Side-chain swaps in a minibinder against a DUF2087 domain-containing protein

Target, a DUF2087 domain-containing protein from Bacillota, possibly one domain of it: MDKRYVATMEEQEKVLRTFFKKGADGPIETFPSKEKRKLIILQHIITRFDQTKNYTEKEVNDVLKRIYRDFAIIRRYLIDYGFMKRNKDGSKYWVNV

Starting binder, 80 residues: MNPKVKEARVENGKVSFEFDLPVTILSYEVKYKEDFKIYVVRGIFLYEGEEIKFLLFVDEDAEVLALFIVEDGRWFYVLQ

Structure prediction before any mutation:
């Protein structure tokens, strides 16, 4: 096993354990301010979406509200950081693969 | 695999970068996110016959914030 690959996985898992205290499939109570940590968490959150599906905003919100109380900011981050795309009128959202 | 960004530069709103592995960058696009003052680079590189999608985040000082690559349909963080 490549030691660099193992170290990369350990760093990612360390961040996820820090914020997802009830497990990687559970919620977070705080959202980090440091950009690296934000990006790792957002990349994890996007895996909860089906990359073949078009979502309405309500459907996106339904996924995100199980993760974080202020789910609208997570939705904005997913768009702004490029993990998710939406059309002009906001009627469709999809994973940016 | 664990590519590291060797040289990142930000000049006139453009981002240039190299990886420490012998990769061929096939394509990429750069988007600037004003609210966060970061550059998001999304692209594809070729390494040992395999096309690998990547997502690179660089700030205005050319510091690498994060690199992710896709392998078997899954994104994973690449330690820098």
């Amino acid at each position: 096993m490549d030691k660099r690959y193992v170290a990369t996985m350990e760093e990612q898992e360390k961040v996820l354990r820090t914020f997802f205290k009830k497990g990687a499939d559970g919620p977070i109570e705080t959202f980090p301010s440091k950009e690296k940590r934000k990006l790792i968490i957002l990349q994890h959150i996007i895996t909860r979406f089906d990359q073949t599906k078009n979502y309405t905003e309500k459907e996106v919100n339904d996924v995100l509200k199980r993760i974080y109380r202020d789910f609208a900011i997570i939705r904005r981050y997913l768009i702004d950081y490029g993990f998710m795309k939406r059309n002009k009128d906001g009627s469709k959202y999809w994973v940016n693969v | 695999m664990n590519p590291k960004v060797k040289e990142a530069r930000v000049e006139n709103g453009k981002v240039s970068f190299e990886f420490d592995l012998p990769v061929t960058i096939l394509s990429y696009e750069v988007k600037y996110k004003e609210d966060f003052k970061i550059y998001v680079v999304r692209g594809i590189f070729l390494y040992e016959g395999e096309e690998i999608k990547f997502l690179l985040f660089v700030d205005e000082d050319a510091e690498v914030l994060a690199l992710f690559i896709v392998e078997d349909g899954r994104w994973f963080y690449v330690l820098q």

The site was largely helical. It ran from target Thr8, Glu11 and Gln12, across Glu35, Leu39, Ile40 and Gln43, to Tyr77, Asp80 and Tyr81, and took in the loop residues Gly82, Phe83, Asn96 and Val97. The binder faced it with strands and loops. All structures and outcomes here were model predictions, and experiments might show otherwise. Each step was built on and compared with the best design so far, called the parent sequence.

When Asn2Arg was introduced into the binder, predicted binding stayed about the same. This loop residue grazed target Arg4 and Thr8 as asparagine, and Val6 and Thr8 as arginine, which suggested a peripheral position. The swap was not kept.

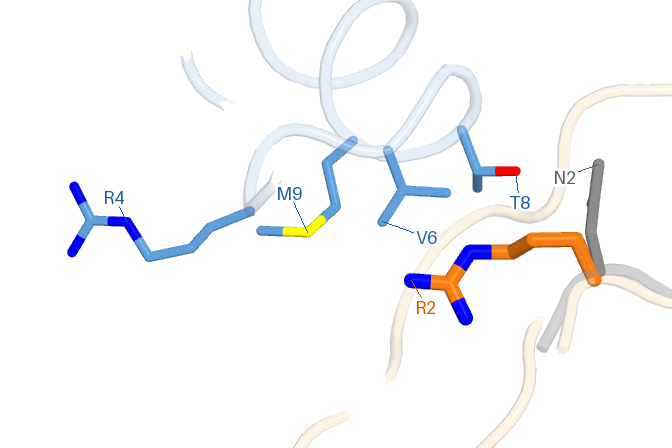
Asn2Arg, with the old side chain gray, the new one orange, and target Arg4, Val6, Thr8 and Met9 blue. Each close-up shows one of several predicted models, with close polar atoms joined by dashes; the description keeps to bonds found in a majority of the models.

The Phe57Ile variant had lower predicted affinity than the parent sequence. From its strand, the phenylalanine had rested against target Leu39, Tyr81 and Phe83. The variant could not be placed reliably, so a poorer fit of isoleucine to this hydrophobic patch was only an inference.

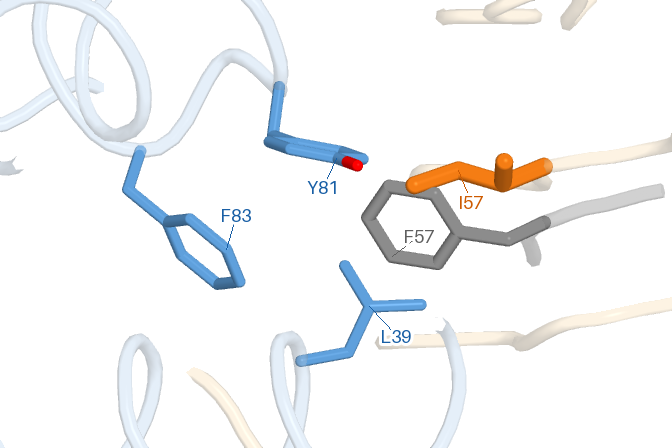
Phe57Ile beside target Leu39, Tyr81 and Phe83.

Leu79Pro was a probable improvement in modelled binding. In the binder's terminal loop, leucine had touched target Ala7, Thr8 and Glu11, with a backbone hydrogen bond to Thr8. Proline, which has no backbone NH to donate, kept only the packing against Thr8, so the contacts did not explain the gain. Pro79 entered the parent sequence.

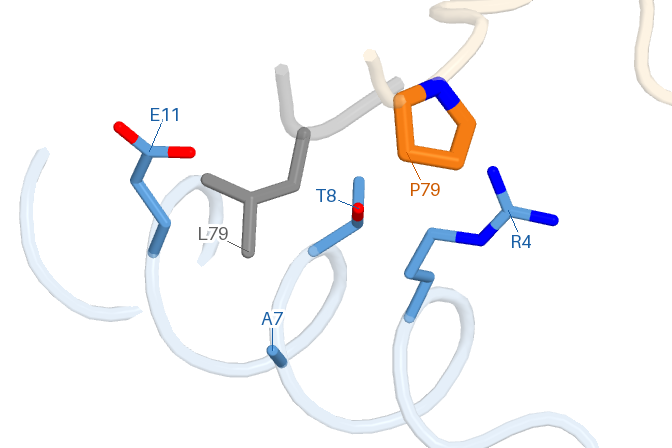
Leu79Pro near target Ala7, Thr8 and Glu11.

With Phe36Tyr in the binder, predicted binding improved greatly. The loop phenylalanine had lain against target Glu35, Tyr77 and Tyr81. Tyrosine stayed on both aromatic rings and traded Glu35 for Asp80, to which it also hydrogen-bonded. A hydroxyl donor suits a carboxylate, and adding one without giving up the ring probably accounted for the gain. Tyr36 was carried forward.

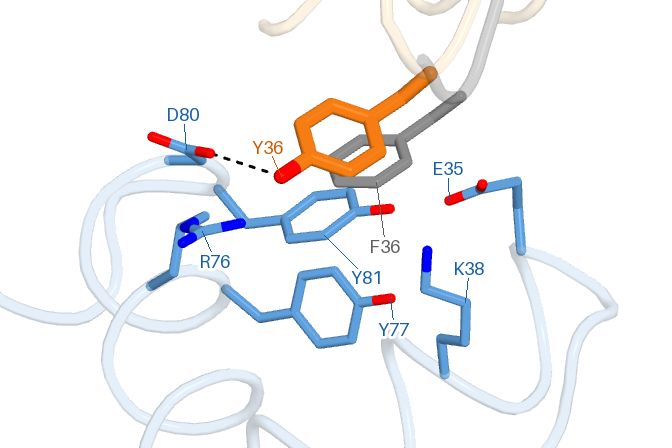
Phe36Tyr among target Glu35, Tyr77, Asp80 and Tyr81.

For the Ile38Lys variant, computed affinity fell far below that of the parent sequence. The strand isoleucine had leaned on target Tyr81, whereas lysine hydrogen-bonded to it and formed a salt bridge with target Glu35. These new bonds may not have repaid the cost of stripping water from a charge and losing a good strand-forming residue.

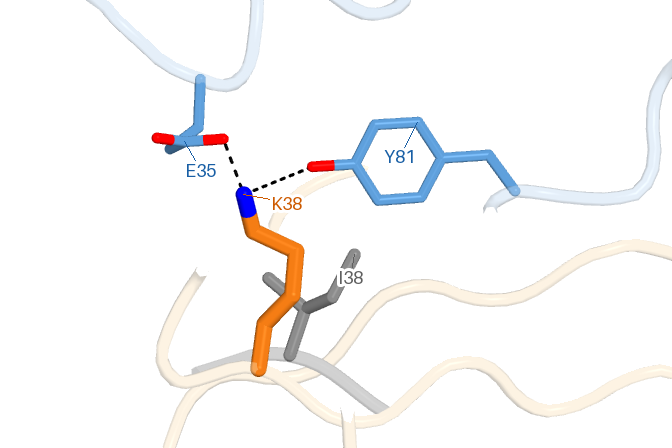
Ile38Lys beside target Glu35 and Tyr81.

Tyr77Glu was predicted to be a severe impairment. The binder's strand tyrosine had covered target Gln12 and Ile40 and hydrogen-bonded to Glu11, while glutamate made only a hydrogen bond to Gln12. Uncovering Ile40 and bringing a negative charge toward Glu11 were both plausible costs.

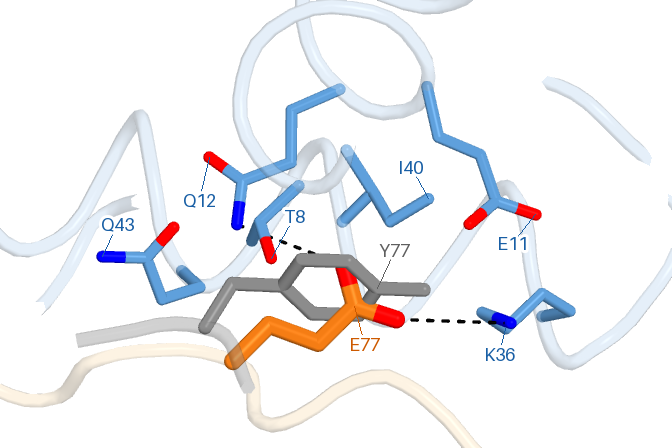
Binder Tyr77Glu near target Glu11, Gln12 and Ile40.

When Lys53Glu/Tyr77Asn was introduced, modelled binding weakened sharply. In the parent sequence, binder Lys53 reached from its strand to hydrogen-bond with the backbone of target Val97, and binder Tyr77 engaged target Glu11, Gln12 and Ile40. Glutamate cannot donate such a bond and asparagine lacks a ring, but the variant gave no trustworthy structure, and neither swap could be singled out.

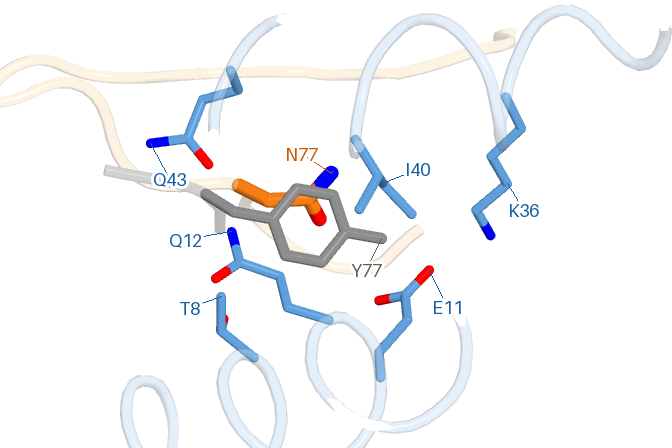
Binder Tyr77Asn near target Glu11, Gln12 and Ile40.

The Asn2Thr variant roughly matched the parent sequence in predicted affinity and was not kept. Asparagine had only brushed target Thr8 and threonine found no lasting contact, so little seemed to be at stake.

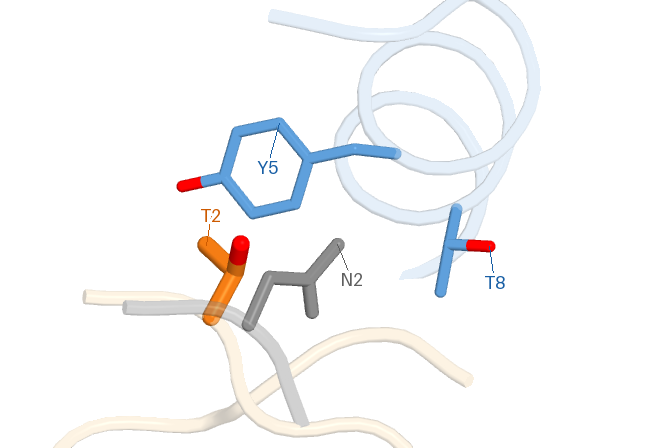
Asn2Thr with target Tyr5 and Thr8.

Phe57Ala came out as a probable large loss of computed binding. Where the ring had spanned target Leu39, Tyr81 and Phe83, the methyl group hardly reached Leu39. Binder Tyr36 also lost its hydrogen bond to target Asp80, suggesting that the gap unsettled the neighbouring interface.

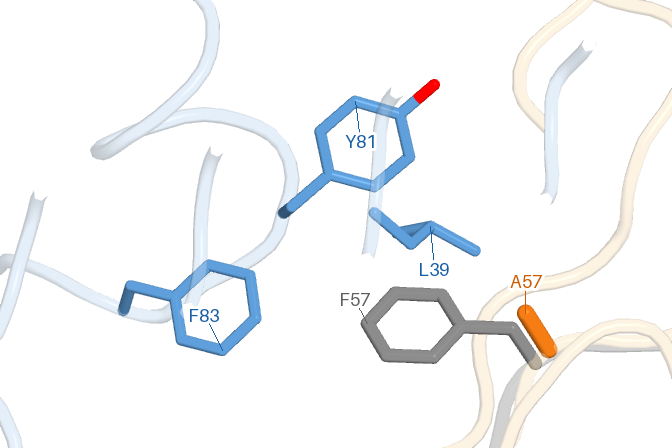
Phe57Ala facing target Leu39, Tyr81 and Phe83.

With Phe57Ile/Glu71Tyr in the binder, predicted binding weakened. Isoleucine held on to target Leu39 but lost Tyr81 and Phe83, while strand position 71 made no stable target contact before or after. Since Phe57Ile had been harmful alone, it was the likelier cause.

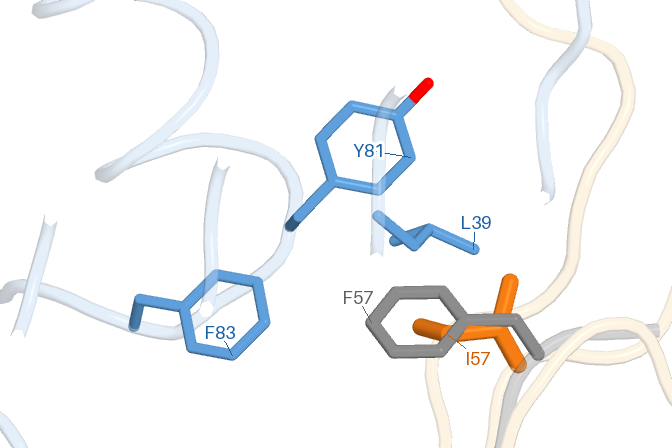
Phe57Ile with target Leu39, Tyr81 and Phe83.

In the Arg74Gln variant, computed affinity was about level with the parent sequence. On this strand, a glancing contact with target Gln51 gave way to an equally faint one with Val97, and the positive charge appeared dispensable. Arg74 stayed.

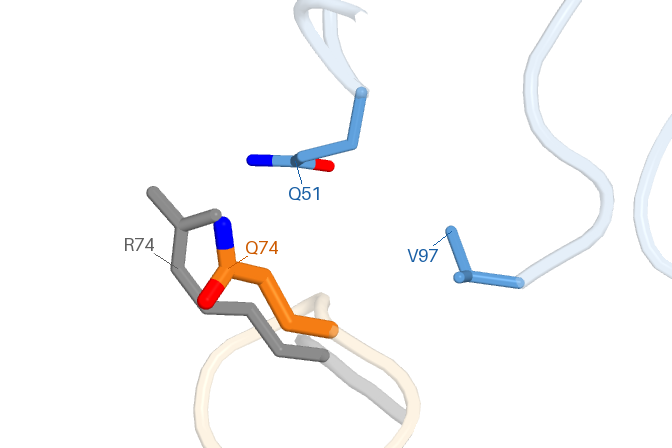
Arg74Gln near target Gln51 and Val97.

Lys33Asn was a probable impairment of modelled binding. The strand lysine had donated a hydrogen bond to the backbone of target Asp80. Asparagine scarcely met that residue, presumably because it was too short.

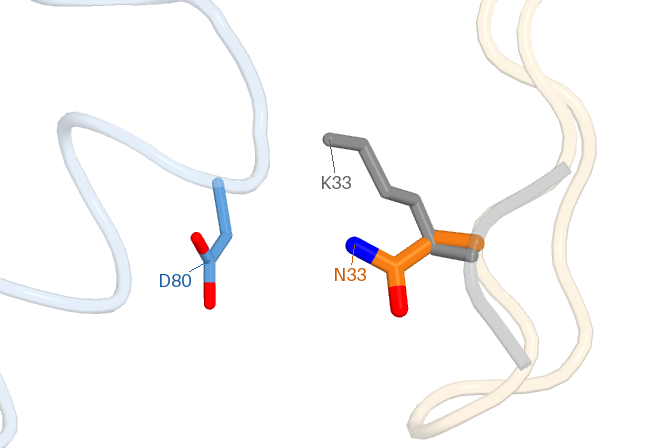
Lys33Asn beside target Asp80.

When Tyr36Phe/Arg74Asp was introduced, predicted binding became much weaker. Phenylalanine still sat against target Tyr77, Asp80 and Tyr81 but lacked the hydrogen bond to Asp80, while binder position 74 only skimmed target Gln51 either way. The earlier step at position 36 pointed to the missing hydroxyl, although Arg74Asp was never tested alone.

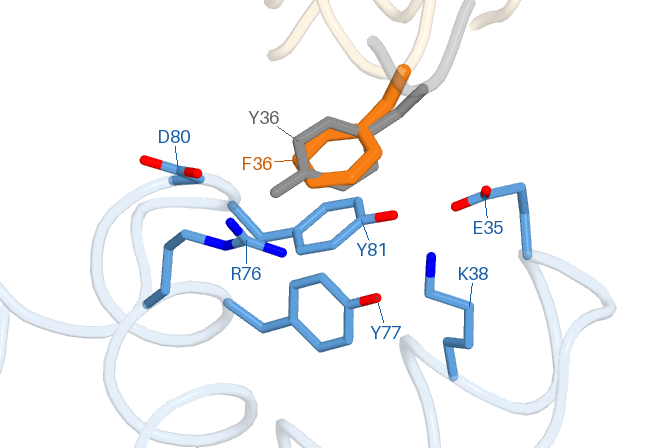
Tyr36Phe among target Tyr77, Asp80 and Tyr81.

The Lys33Leu/Phe76Val variant exceeded the parent sequence in predicted affinity. Leucine exchanged the hydrogen bond to the backbone of target Asp80 for nonpolar contact with Tyr81, and strand position 76 grazed target Gln43 as either residue. Extra cover for Tyr81 was a plausible explanation, but neither swap was isolated. Both joined the parent sequence.

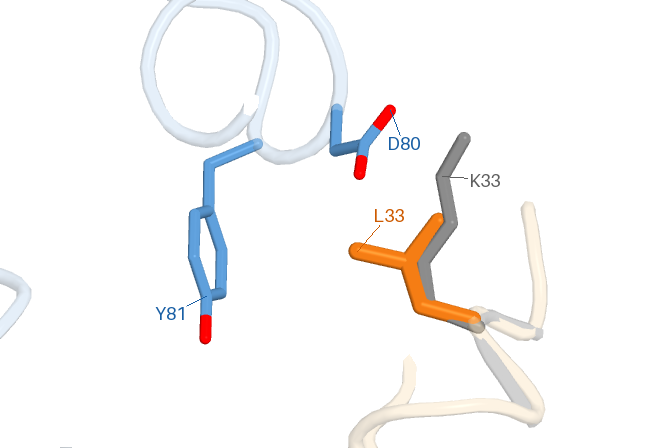
Lys33Leu beside target Asp80 and Tyr81.

Tyr36Glu/Leu65Arg was computed to be a major setback. Glutamate formed a salt bridge with target Arg76 but gave up the tyrosine's hold on target Tyr77, Asp80 and Tyr81. On its strand, binder Leu65 had lightly touched target Glu35, Lys36 and Leu39, whereas arginine found no steady partner. The lost ring and hydroxyl probably mattered, though the effects of the swaps could not be separated.

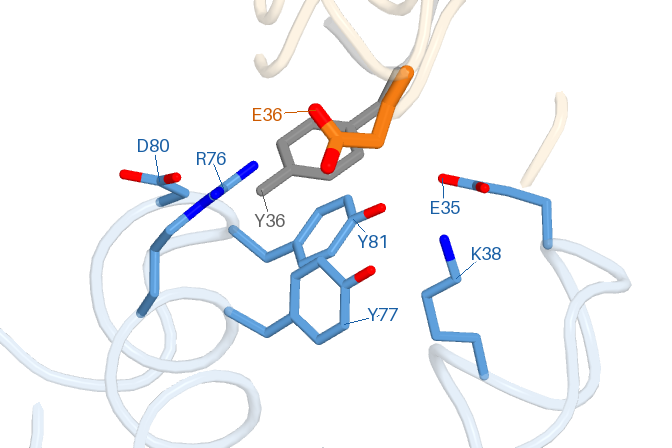
Tyr36Glu near target Arg76, Tyr77, Asp80 and Tyr81.

With Pro79Ala in the binder, expected binding hardly changed. Proline's contact with target Thr8 disappeared, and alanine just reached Glu10. The earlier gain here may therefore have owed more to removing leucine than to proline's rigidity. Pro79 was retained.

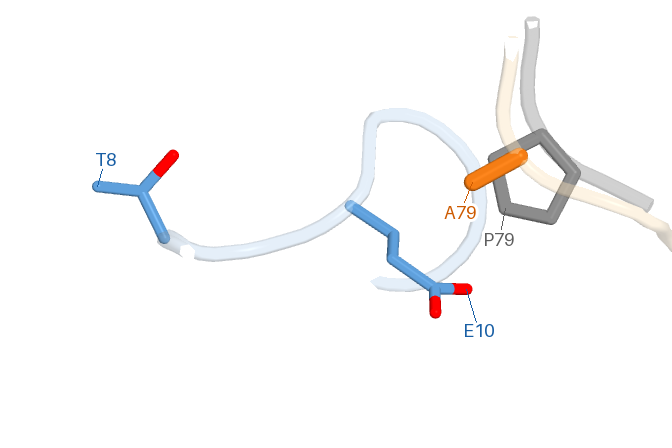
Pro79Ala with target Thr8 and Glu10.

The Arg74Tyr variant had much the same predicted affinity as the parent sequence and was not adopted. Tyrosine settled against target Gln51, which arginine had only brushed, but covering this polar loop residue apparently added little.

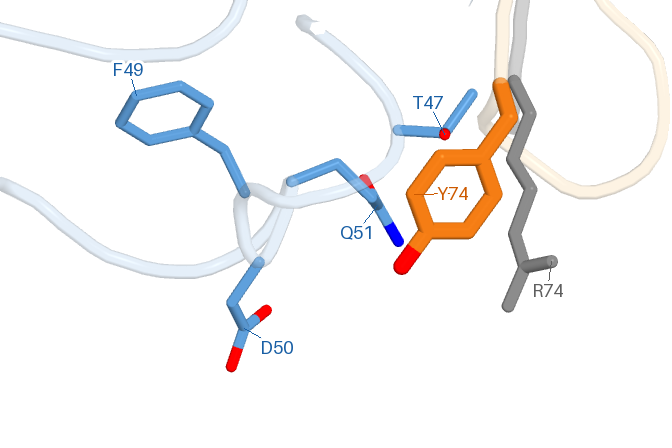
Arg74Tyr near target Thr47, Phe49, Asp50 and Gln51.

Phe57Trp was a probable heavy loss in modelled binding. Tryptophan met target Leu39, Tyr81 and Phe83, as phenylalanine had. However, binder Arg42 lost its hydrogen bond to the backbone of target Gly82, and binder Trp75 came away from target Phe83 and Val97. The larger ring may have wedged the surfaces apart.

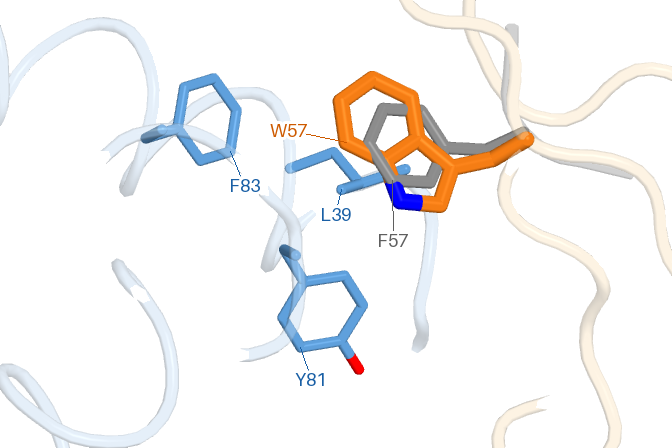
Phe57Trp facing target Leu39, Tyr81 and Phe83.

When Leu55Ile was introduced, predicted binding weakened. The strand leucine had pressed on target Phe83, whereas isoleucine merely grazed Tyr81, and binder Trp75 lost its contact with Phe83 too. The two side chains are isomers, so the position of the branch probably made the difference.

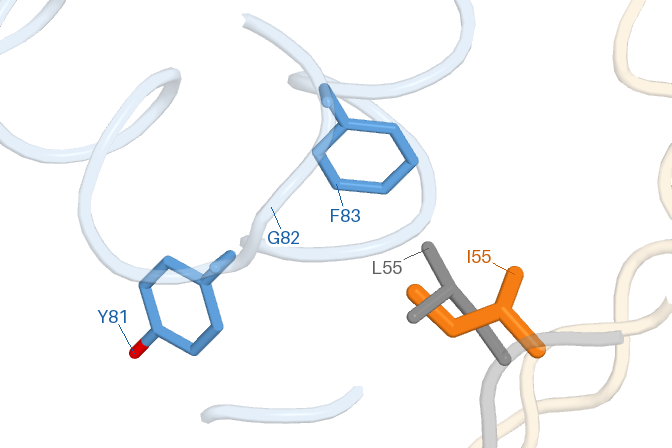
Leu55Ile beside target Tyr81, Gly82 and Phe83.

The best design overall carried Lys33Leu/Phe36Tyr/Phe76Val/Leu79Pro. It ranked far above the start, and its interface was predicted with confidence.

Its sequence: MNPKVKEARVENGKVSFEFDLPVTILSYEVKYLEDYKIYVVRGIFLYEGEEIKFLLFVDEDAEVLALFIVEDGRWVYVPQ

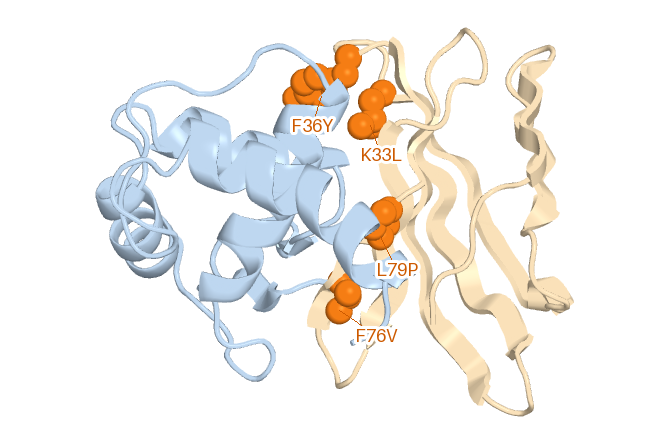
The whole final complex, with the target pale blue, the binder pale orange and the side chains that differ from the start as orange spheres.

The predictions favored a closely fitted hydrophobic surface over target Leu39, Tyr81 and Phe83. On the binder, that meant phenylalanine at 57, where both smaller and larger side chains fared worse, with leucine over isoleucine at 55 and isoleucine over lysine at 38. They also favored tyrosine at 36, to cover the target's aromatic rings while bonding to Asp80, and tyrosine at 77, over target Gln12 and Ile40. At binder position 33, lysine was preferred to asparagine, and leucine did better still when paired with Val76. Binder Arg42, Lys53 and Trp75 supplied hydrogen bonds to the target's loop backbone, and Ala66 and Phe68 covered target Leu39, though none was varied alone.

Binder positions 2 and 74 tolerated the single swaps tried, and 79 did better with proline than with leucine, with alanine about equal to proline. The predictions argued against resizing the ring at 57 and against replacing hydrophobic or aromatic interface residues with charged ones, even where a new salt bridge formed.